Fitting an antibody Fv to the charged helices of a VbhA antitoxin domain

A surface rich in charged side chains is a difficult place to bind. Its acidic and basic groups are already well served by water, and a binder that covers them must replace that solvation with suitably placed partners. The target here, an antitoxin VbhA domain-containing protein from Alphaproteobacteria, poses this problem across a largely helical site where charges of both signs lie among a few hydrophobic residues.

The target sequence, which may be one domain of the protein, is: MTGRQRRKEVFEAARDKAEALGLKFEDDDTYLSAVERWVDGEISAAELRAEYQRLIEEREKERRIQRFVRHCLRSDA

The starting antibody Fv has the sequence: VH: QVQLQESGPGLVKPSETLSLTCTVSGFDISTAVLHWVRQAPGKGLEWLGVIVVGSSPRYNTPFTSRLTISVDTSKNQFSLKLSSVTAADTAVYYCARSSYFAFDHWGQGTLVTVSS VL: EIVLTQSPDFQSVTPKEKVTITCRASQSIGSDLHWYQQKPDQSPKLLIKHASTLQSGIPSRFSGSGSGTDFTLTINSLEAEDAATYYCQQYDSELFTFGQGTKLEIK

Modelled complex:
């Protein structure tokens, strides 16, 4: 079994397990491109984790901005 | 807004080099998996190759001796060069991005005609 | 190398009918099969990824099923805008490959 095949099996097992539990699995295109690079050995597991952490941080930043914009608008609609 | 846009000459003479550029926006090119795909008139889709920034490109087997794919991160561009073209290389050329091995974003395509 | 063979090559279909297109892989590819729609003079558009996952923004009348070597794309109630050519695609260890395409036309 190649390293590529092992990494592919690890990712797909995690996705299948989350689906079987009714959990939403990450489907962001940028993250899934990073997973693809990891499976093919272009980046390390640590680099993949770092890319996912940056995605999470950007979402938190965007949510804070949107809450602030809604607060500043006088429209309740 | 993820965008890919092909550009380059629409007419290339036989035996010369076909050269195309894909300009990307709405994502960091250094995080992407980038492809060239072509489609001859009335025919199906044919994958040409893939590039990741910092890695060597990979090419479909028939093209390994004629195809060069490269990336220029400072311009947000990646390019295709196909040497020694014939009429069989007449096609619409697409650039595309993949996410876990599926092509989730495509350029609009550009027709390249190989003719004397 | 993995060959994807689609059936049928061409089908003339009536609106509101259920349409089924198949893709067969020359060897097992698990669930690593993806479907694209290409309308005349347009770029391909991803419909279904990983055999059965509907891409965001794609109407729910489209669905995918199968694993191993036999895969199916289903349009449950065909609409006029679904007239297009449909491609399956896979990735093995180094190659991305497409099926030959299935063209749907409206009667």
């Amino acid at each position: 079994m190649t390293g590529r095949q092992r990494r592919k099996e690890v990712f797909e097992a995690a996705r299948d397990k989350a689906e079987a539990l009714g959990l939403k699995f990450e489907d962001d295109d940028t993250y899934l491109s990073a997973v693809e690079r990891w499976v093919d050995g272009e980046i390390s597991a640590a680099e993949l984790r770092a890319e996912y952490q940056r995605l999470i941080e950007e979402r938190e930043k965007e949510r804070r901005i949107q809450r602030f914009v809604r607060h500043c608008l006088r429209s309740d609609a | 807004q993820v965008q890919l846009q092909e550009s380059g000459p629409g007419l290339v003479k036989p035996s010369e080099t076909l050269s195309l550029t894909c300009t990307v926006s709405g994502f960091d090119i250094s995080t992407a998996v980038l492809h060239w795909v072509r489609q001859a008139p009335g025919k199906g889709l044919e994958w040409l190759g893939v590039i990741v920034v910092g890695s060597s490109p990979r090419y479909n087997t028939p093209f390994t001796s004629r195809l060069t794919i490269s990336v220029d991160t400072s311009k947000n561009q990646f390019s295709l060069k196909l040497s020694s073209v014939t009429a069989a290389d007449t096609a619409v050329y697409y650039c595309a991005r993949s996410s876990y091995f599926a092509f989730d974003h495509w350029g609009q395509g550009t027709l390249v005609t190989v003719s004397s | 190398e993995i060959v994807l063979t689609q059936s049928p090559d061409f089908q003339s279909v009536t609106p509101k009918e259920k349409v089924t297109i198949t893709c067969r892989a020359s060897q097992s590819i698990g669930s690593d099969l993806h479907w694209y729609q290409q309308k005349p003079d347009q770029s391909p558009k991803l419909l279904i990824k990983h055999a059965s996952t509907l891409q965001s923004g794609i109407p729910s009348r489209f669905s995918g099923s199968g694993s191993g070597t036999d895969f199916t794309l289903t349009i449950n109630s065909l609409e006029a805008e679904d007239a297009a050519t449909y491609y399956c695609q896979q990735y093995d260890s180094e190659l991305f490959t497409f099926g030959q395409g299935t063209k749907l036309e409206i009667k």

All structures and binding effects described here are computed predictions, and none is an experimental finding. Binder residues carry the label VH or VL, and unlabelled residues belong to the target. Numbering runs sequentially along each chain and follows no antibody scheme. Each round mutates the running best, initially the starting design, and is compared with it.

In round 1, VH Tyr100Phe makes predicted binding weaker. The original tyrosine, in CDR-H3, lies against the target's Phe11, Glu12, Leu32 and Val35 and hydrogen-bonds to Glu12, while its backbone bonds to Leu32 and Glu36. Phenylalanine keeps the ring but lacks the hydroxyl. The variant cannot be placed reliably on the target, so the missing bond to Glu12 is only a likely explanation. The tyrosine stays.

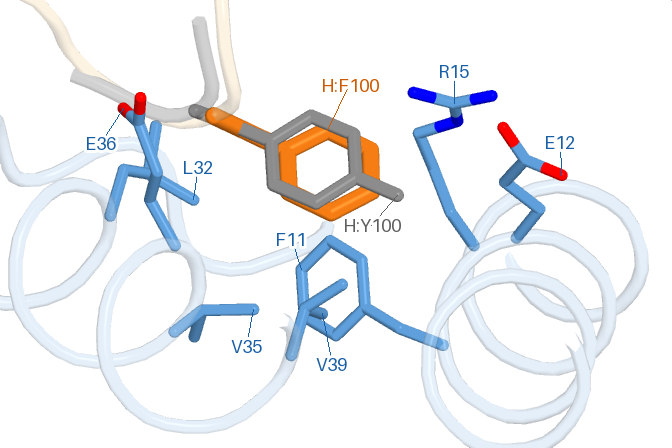
VH Tyr100Phe, with the old side chain in gray, the new one in orange, and target residues including Phe11, Glu12, Leu32 and Val35 in blue. Each close-up shows one of several predicted models, with close polar atoms joined by dashes; the text counts only contacts that most of the models share.

Round 2 tests VH Phe101Tyr, which, put simply, is predicted to make the binder stick far less tightly. This CDR-H3 phenylalanine rests on Glu36, Val39 and Asp40, with a backbone hydrogen bond to Glu36. No dependable structure emerges for the variant, but the added hydroxyl may crowd a close fit or be buried without a partner. The mutation is discarded.

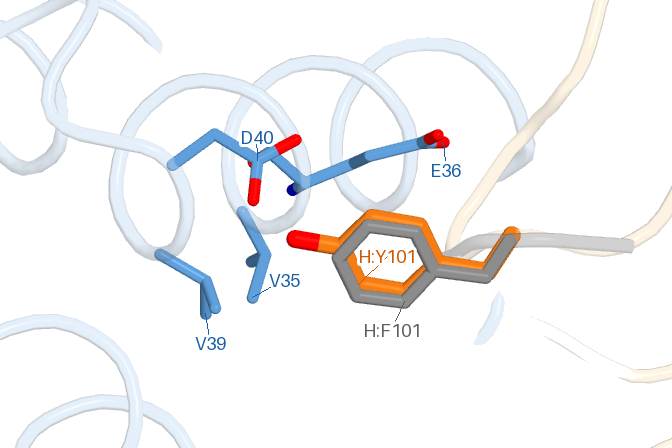
VH Phe101Tyr laid onto the earlier design's pose, beside target Val35, Glu36, Val39 and Asp40.

In round 3, modelled binding under VH Thr31Val and VL Glu94Tyr is improved. VH position 31, in CDR-H1, keeps its backbone hydrogen bond to Arg37. In CDR-L3, a glutamate with no lasting target contact gives way to a tyrosine that lies against Arg4, a reasonable pairing because aromatic rings associate well with arginine. Nearby, VL Tyr91 exchanges its hydrogen bond to Asp40 for a backbone bond to Arg4, and VL Asp92 gains a salt bridge to Lys8. This round alone cannot divide the credit, and both mutations enter the running best.

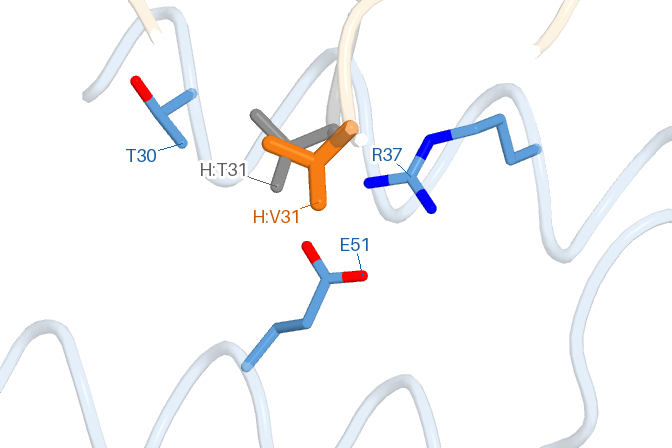
VH Thr31Val with target Thr30, Arg37 and Glu51.

With VH Tyr100Arg and VL Asp32Gly in place in round 4, predicted binding falls sharply. The first puts a flexible cation where a ring covered Phe11 and Val35. The second removes a CDR-L1 carboxylate that sits uncomfortably near Glu12 but also forms a salt bridge with Lys8. Either loss could matter, and the variant's placement is too uncertain to distinguish them. Neither is kept.

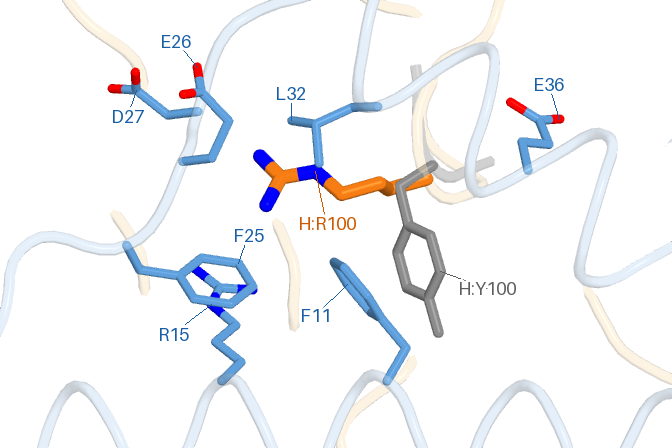
VH Tyr100Arg superimposed on the earlier design's pose, with target residues including Phe11, Arg15, Leu32 and Glu36.

With VH Arg58His introduced in round 5, computed affinity drops steeply. The CDR-H2 arginine forms a salt bridge with Asp40. Histidine is shorter and mostly uncharged at neutral pH, so it probably cannot sustain that pairing, although its own contacts are unresolved. Arginine is retained.

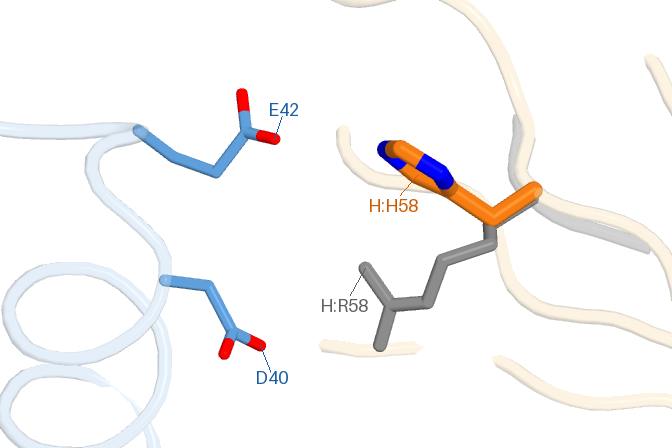
VH Arg58His beside target Asp40 and Glu42.

In round 6, the predicted consequence of the reversion VL Tyr94Glu is greatly weakened binding. It removes the ring that covers Arg4 while leaving VH Val31 in place, and the complex no longer has a well-defined arrangement. This points to the tyrosine as the useful part of round 3, and it remains in the running best.

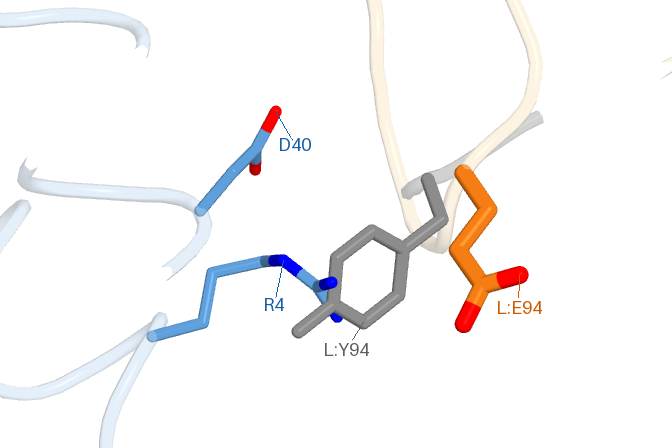
VL Tyr94Glu with target Arg4 and Asp40.

In round 7, VL Ser93Trp makes modelled binding much weaker. This CDR-L3 serine only grazes Arg4, but its neighbours engage Arg4 and Lys8. A bulky indole could disturb that stretch of the loop, an inference for which there is no trustworthy structure. The serine stays.

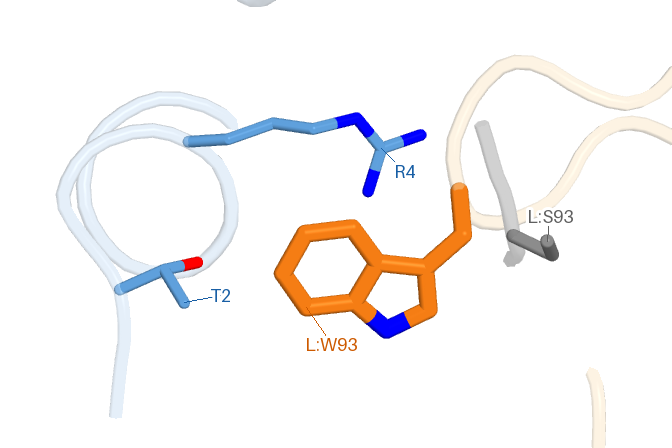
VL Ser93Trp near target Thr2 and Arg4.

Round 8 combines VH Arg97Gln with VL Ser93Ala, and the binder is expected to hold the target far less tightly. Neutral glutamine cannot reproduce the salt bridge from the CDR-H3 arginine to Asp29, and alanine removes a hydroxyl near Arg4. The lost charge is a plausible cause, especially as VH Asp104 also lies near Asp29, but the mutations are not separated and the new contacts are unknown. Both are dropped.

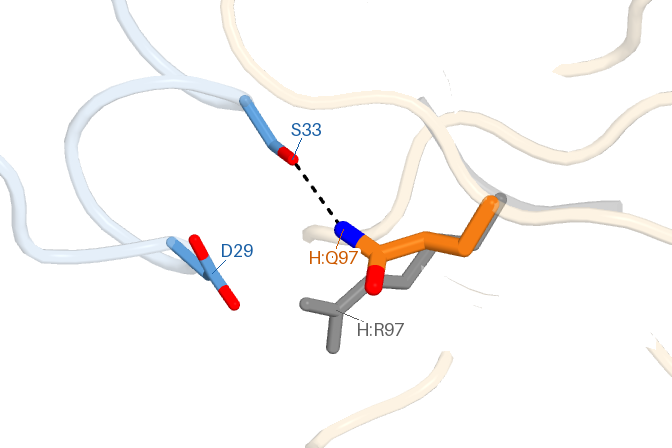
VH Arg97Gln with target Asp29 and Ser33.

In round 9, predicted binding under VH His35Tyr is severely impaired. The CDR-H1 histidine makes only marginal contact with Glu36, and the variant has no reliable bound structure, so the contacts do not explain the loss. A larger ring may disrupt the packing that supports CDR-H3. Histidine is retained.

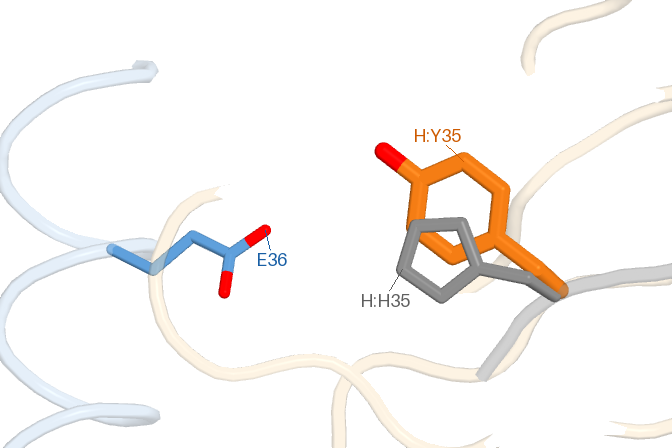
VH His35Tyr laid onto the earlier design's pose, next to target Glu36.

With VH Ala32Glu in place in round 10, computed binding falls a long way. This CDR-H1 alanine just brushes Arg37, with which a glutamate could in principle pair, yet no convincing complex results. The position may lack room for a long, charged side chain, and the mutation is set aside.

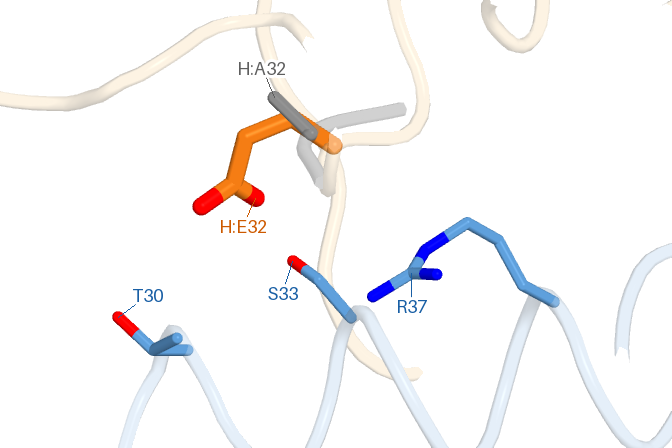
VH Ala32Glu overlaid on the earlier design's pose, with target Thr30, Ser33 and Arg37.

With VH Phe101Tyr and VL His50Lys introduced in round 11, predicted affinity declines steeply. The CDR-L2 histidine lies against Glu12. Lysine could complement that acid, but would also bring positive charge near Arg15, and its actual contacts cannot be assigned. Since VH Phe101Tyr was damaging alone, the result says little about the lysine. Neither is carried forward.

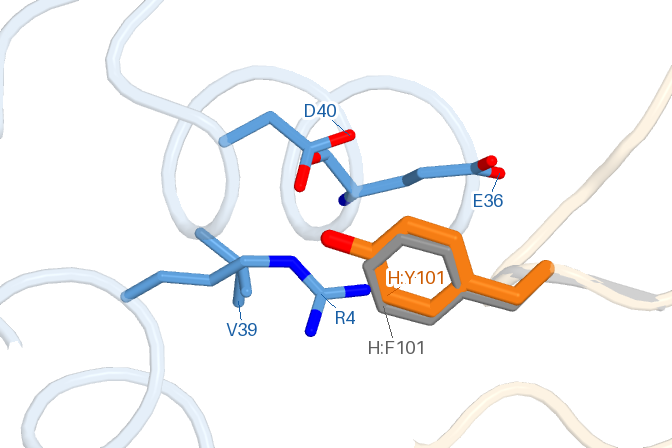
VH Phe101Tyr placed on the earlier design's pose, with target Arg4, Glu36, Val39 and Asp40.

In round 12, the modelled consequence of VH Arg97Leu with VH Phe101Tyr is much weaker binding. Leucine gives up the salt bridge to Asp29, while tyrosine again alters the ring that sits on Val39. The binding geometry is uncertain and the leucine's share of the loss cannot be isolated. The running best is unchanged.

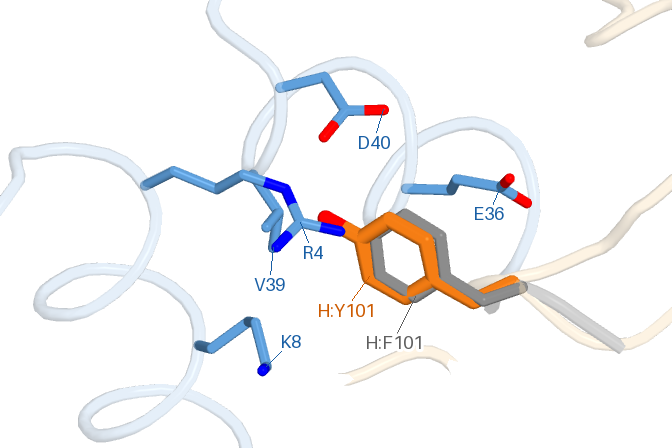
VH Phe101Tyr superimposed on the earlier design's pose, among target Arg4, Lys8, Glu36, Val39 and Asp40.

In round 13, VH Tyr100Arg alone makes predicted binding far weaker. The glycine of round 4 is therefore not needed for a large loss. Arginine might pair with Glu12, but it is a poor substitute for a ring over Phe11 and Val35, and no settled pose is found. Taken with round 1, this suggests that the site uses both the ring and the hydroxyl of the tyrosine, which is kept.

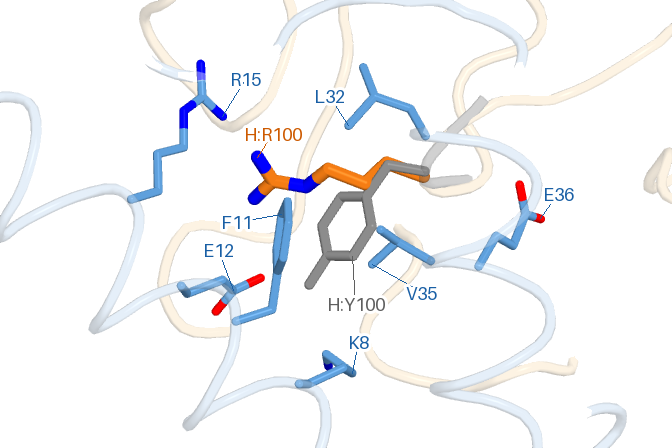
VH Tyr100Arg laid onto the earlier design's pose, with target residues including Phe11, Glu12, Arg15 and Val35.

Round 14 tests VL Ser93Glu, which in plain terms is predicted to loosen the binder's grip. The serine's faint contact with Arg4 disappears, and the glutamate finds no steady partner. VL Tyr91 and VL Asp92 lose their backbone bonds to Arg4, and the latter also loses its salt bridge to Lys8. A restored bond from VL Tyr91 to Asp40 and new packing of VH Val31 against Glu51 apparently do not compensate. As with tryptophan, a larger side chain seems to unsettle the loop, and serine is retained.

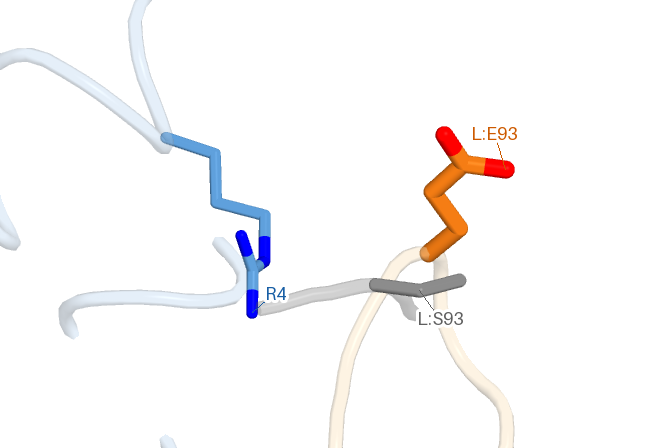
VL Ser93Glu beside target Arg4.

In round 15, computed binding under the reversion VH Val31Thr is improved. Both residues make the same backbone hydrogen bond to Arg37, so the contacts do not account for the gain, although threonine may better suit the polar surroundings. This becomes the running best. It differs from the start only by VL Glu94Tyr, which isolates that mutation as favorable in the predictions.

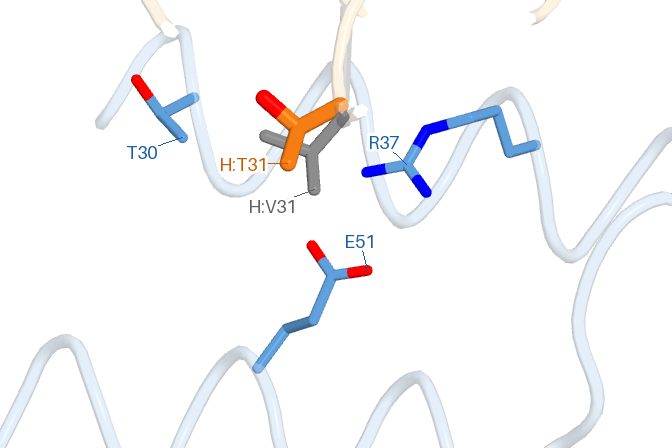
VH Val31Thr with target Thr30, Arg37 and Glu51.

With VL Phe96Tyr in place in round 16, predicted binding rises. The CDR-L3 phenylalanine lightly touches Arg4 and Glu36, and tyrosine extends this glancing contact to Asp40. Elsewhere, VH Phe101 gains packing against Lys8, while VH Ser99 loses its packing against Leu32. The new hydroxyl shows no hydrogen bond to the target, so the benefit may come from a small adjustment of the neighbouring loops. The mutation joins the running best.

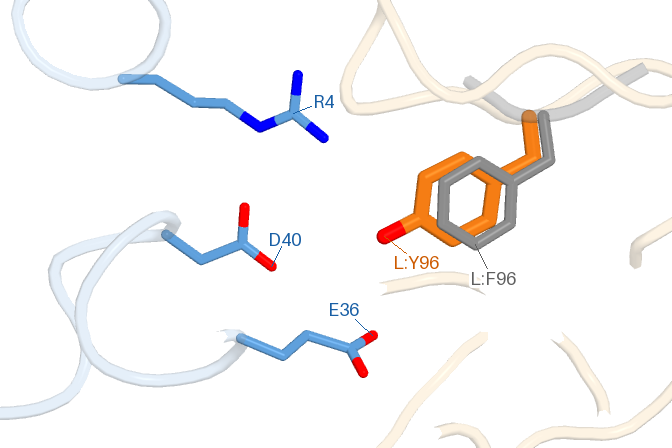
VL Phe96Tyr near target Arg4, Glu36 and Asp40.

With VL Tyr94Glu introduced on this new background in round 17, modelled affinity falls. The glutamate now forms a salt bridge with Arg4 in place of the ring's packing, but Arg4 also comes close to the like charge of VH Arg58. VL Tyr91 gains a hydrogen bond and packing at Asp40, while VH Phe101 loses contact with Asp40, VH His105 its bond to Asp29, and VL His50 its packing on Glu12. The ion pair appears to be worth less than the aromatic contact and the arrangement that accompanies it. Tyrosine stays.

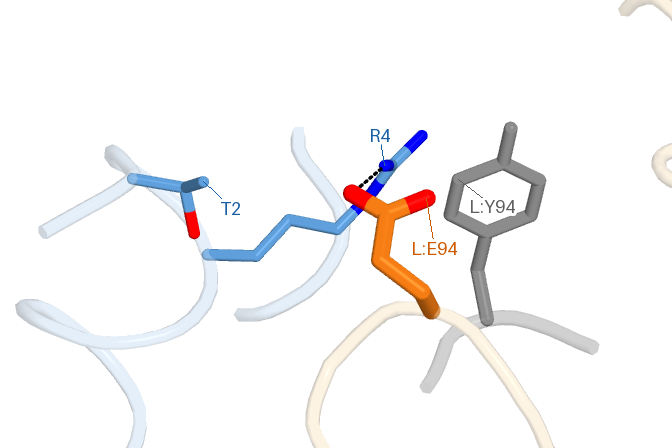
VL Tyr94Glu with target Thr2 and Arg4.

In round 18, the predicted consequence of VH Ser99Thr with VL Tyr94Glu is weakened binding. In CDR-H3, the serine's hydrogen bond to the Asp29 backbone is replaced by threonine packing against Asp29 and Leu32. Backbone bonds from VH Ser98 to Ser33 and from VH Tyr100 to Leu32 are also lost. The glutamate again pairs with Arg4, which approaches VH Arg58, and the same exchange of contacts occurs at Asp40. Because the glutamate is unfavorable alone, the threonine's effect remains uncertain. Neither is adopted.

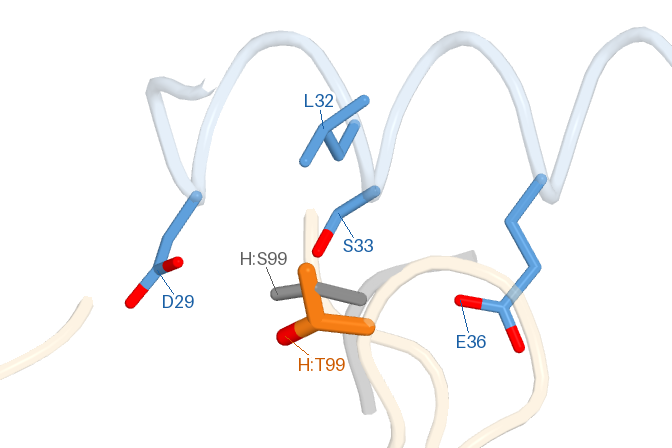
VH Ser99Thr with target Asp29, Leu32, Ser33 and Glu36.

The best design overall is that of round 16, which differs from the start by VL Glu94Tyr and VL Phe96Tyr. It is predicted to bind far better than the starting Fv, with moderate confidence in the modelled interface.

Its sequence is: VH: QVQLQESGPGLVKPSETLSLTCTVSGFDISTAVLHWVRQAPGKGLEWLGVIVVGSSPRYNTPFTSRLTISVDTSKNQFSLKLSSVTAADTAVYYCARSSYFAFDHWGQGTLVTVSS VL: EIVLTQSPDFQSVTPKEKVTITCRASQSIGSDLHWYQQKPDQSPKLLIKHASTLQSGIPSRFSGSGSGTDFTLTINSLEAEDAATYYCQQYDSYLYTFGQGTKLEIK

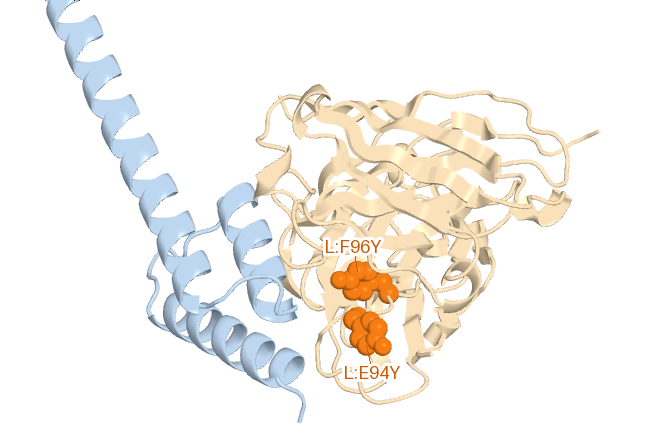
The whole final complex, with the target in pale blue, the binder in pale orange, and the side chains of VL Tyr94 and VL Tyr96 as orange spheres.

The predictions favor an aromatic centre bordered by matched charges. At the centre, VH position 100 prefers tyrosine, which covers Phe11 and Val35 and bonds to Glu12, whereas VH position 101 prefers phenylalanine against Val39. Around them, VH Arg58 pairs with Asp40, VH Arg97 with Asp29, and VL Asp32 and VL Asp92 with Lys8, although only the first of these is tested alone. In CDR-L3, tyrosine is favored at VL position 94, against Arg4, and at VL position 96, at the margin of contact.

The predictions also favor keeping threonine at VH position 31, and they disfavor enlarging VH Ala32, VH His35 or VL Ser93, however little these touch the target. Above all, they argue against adding a charge merely because an opposite one lies nearby, particularly when it replaces an aromatic ring that already fits.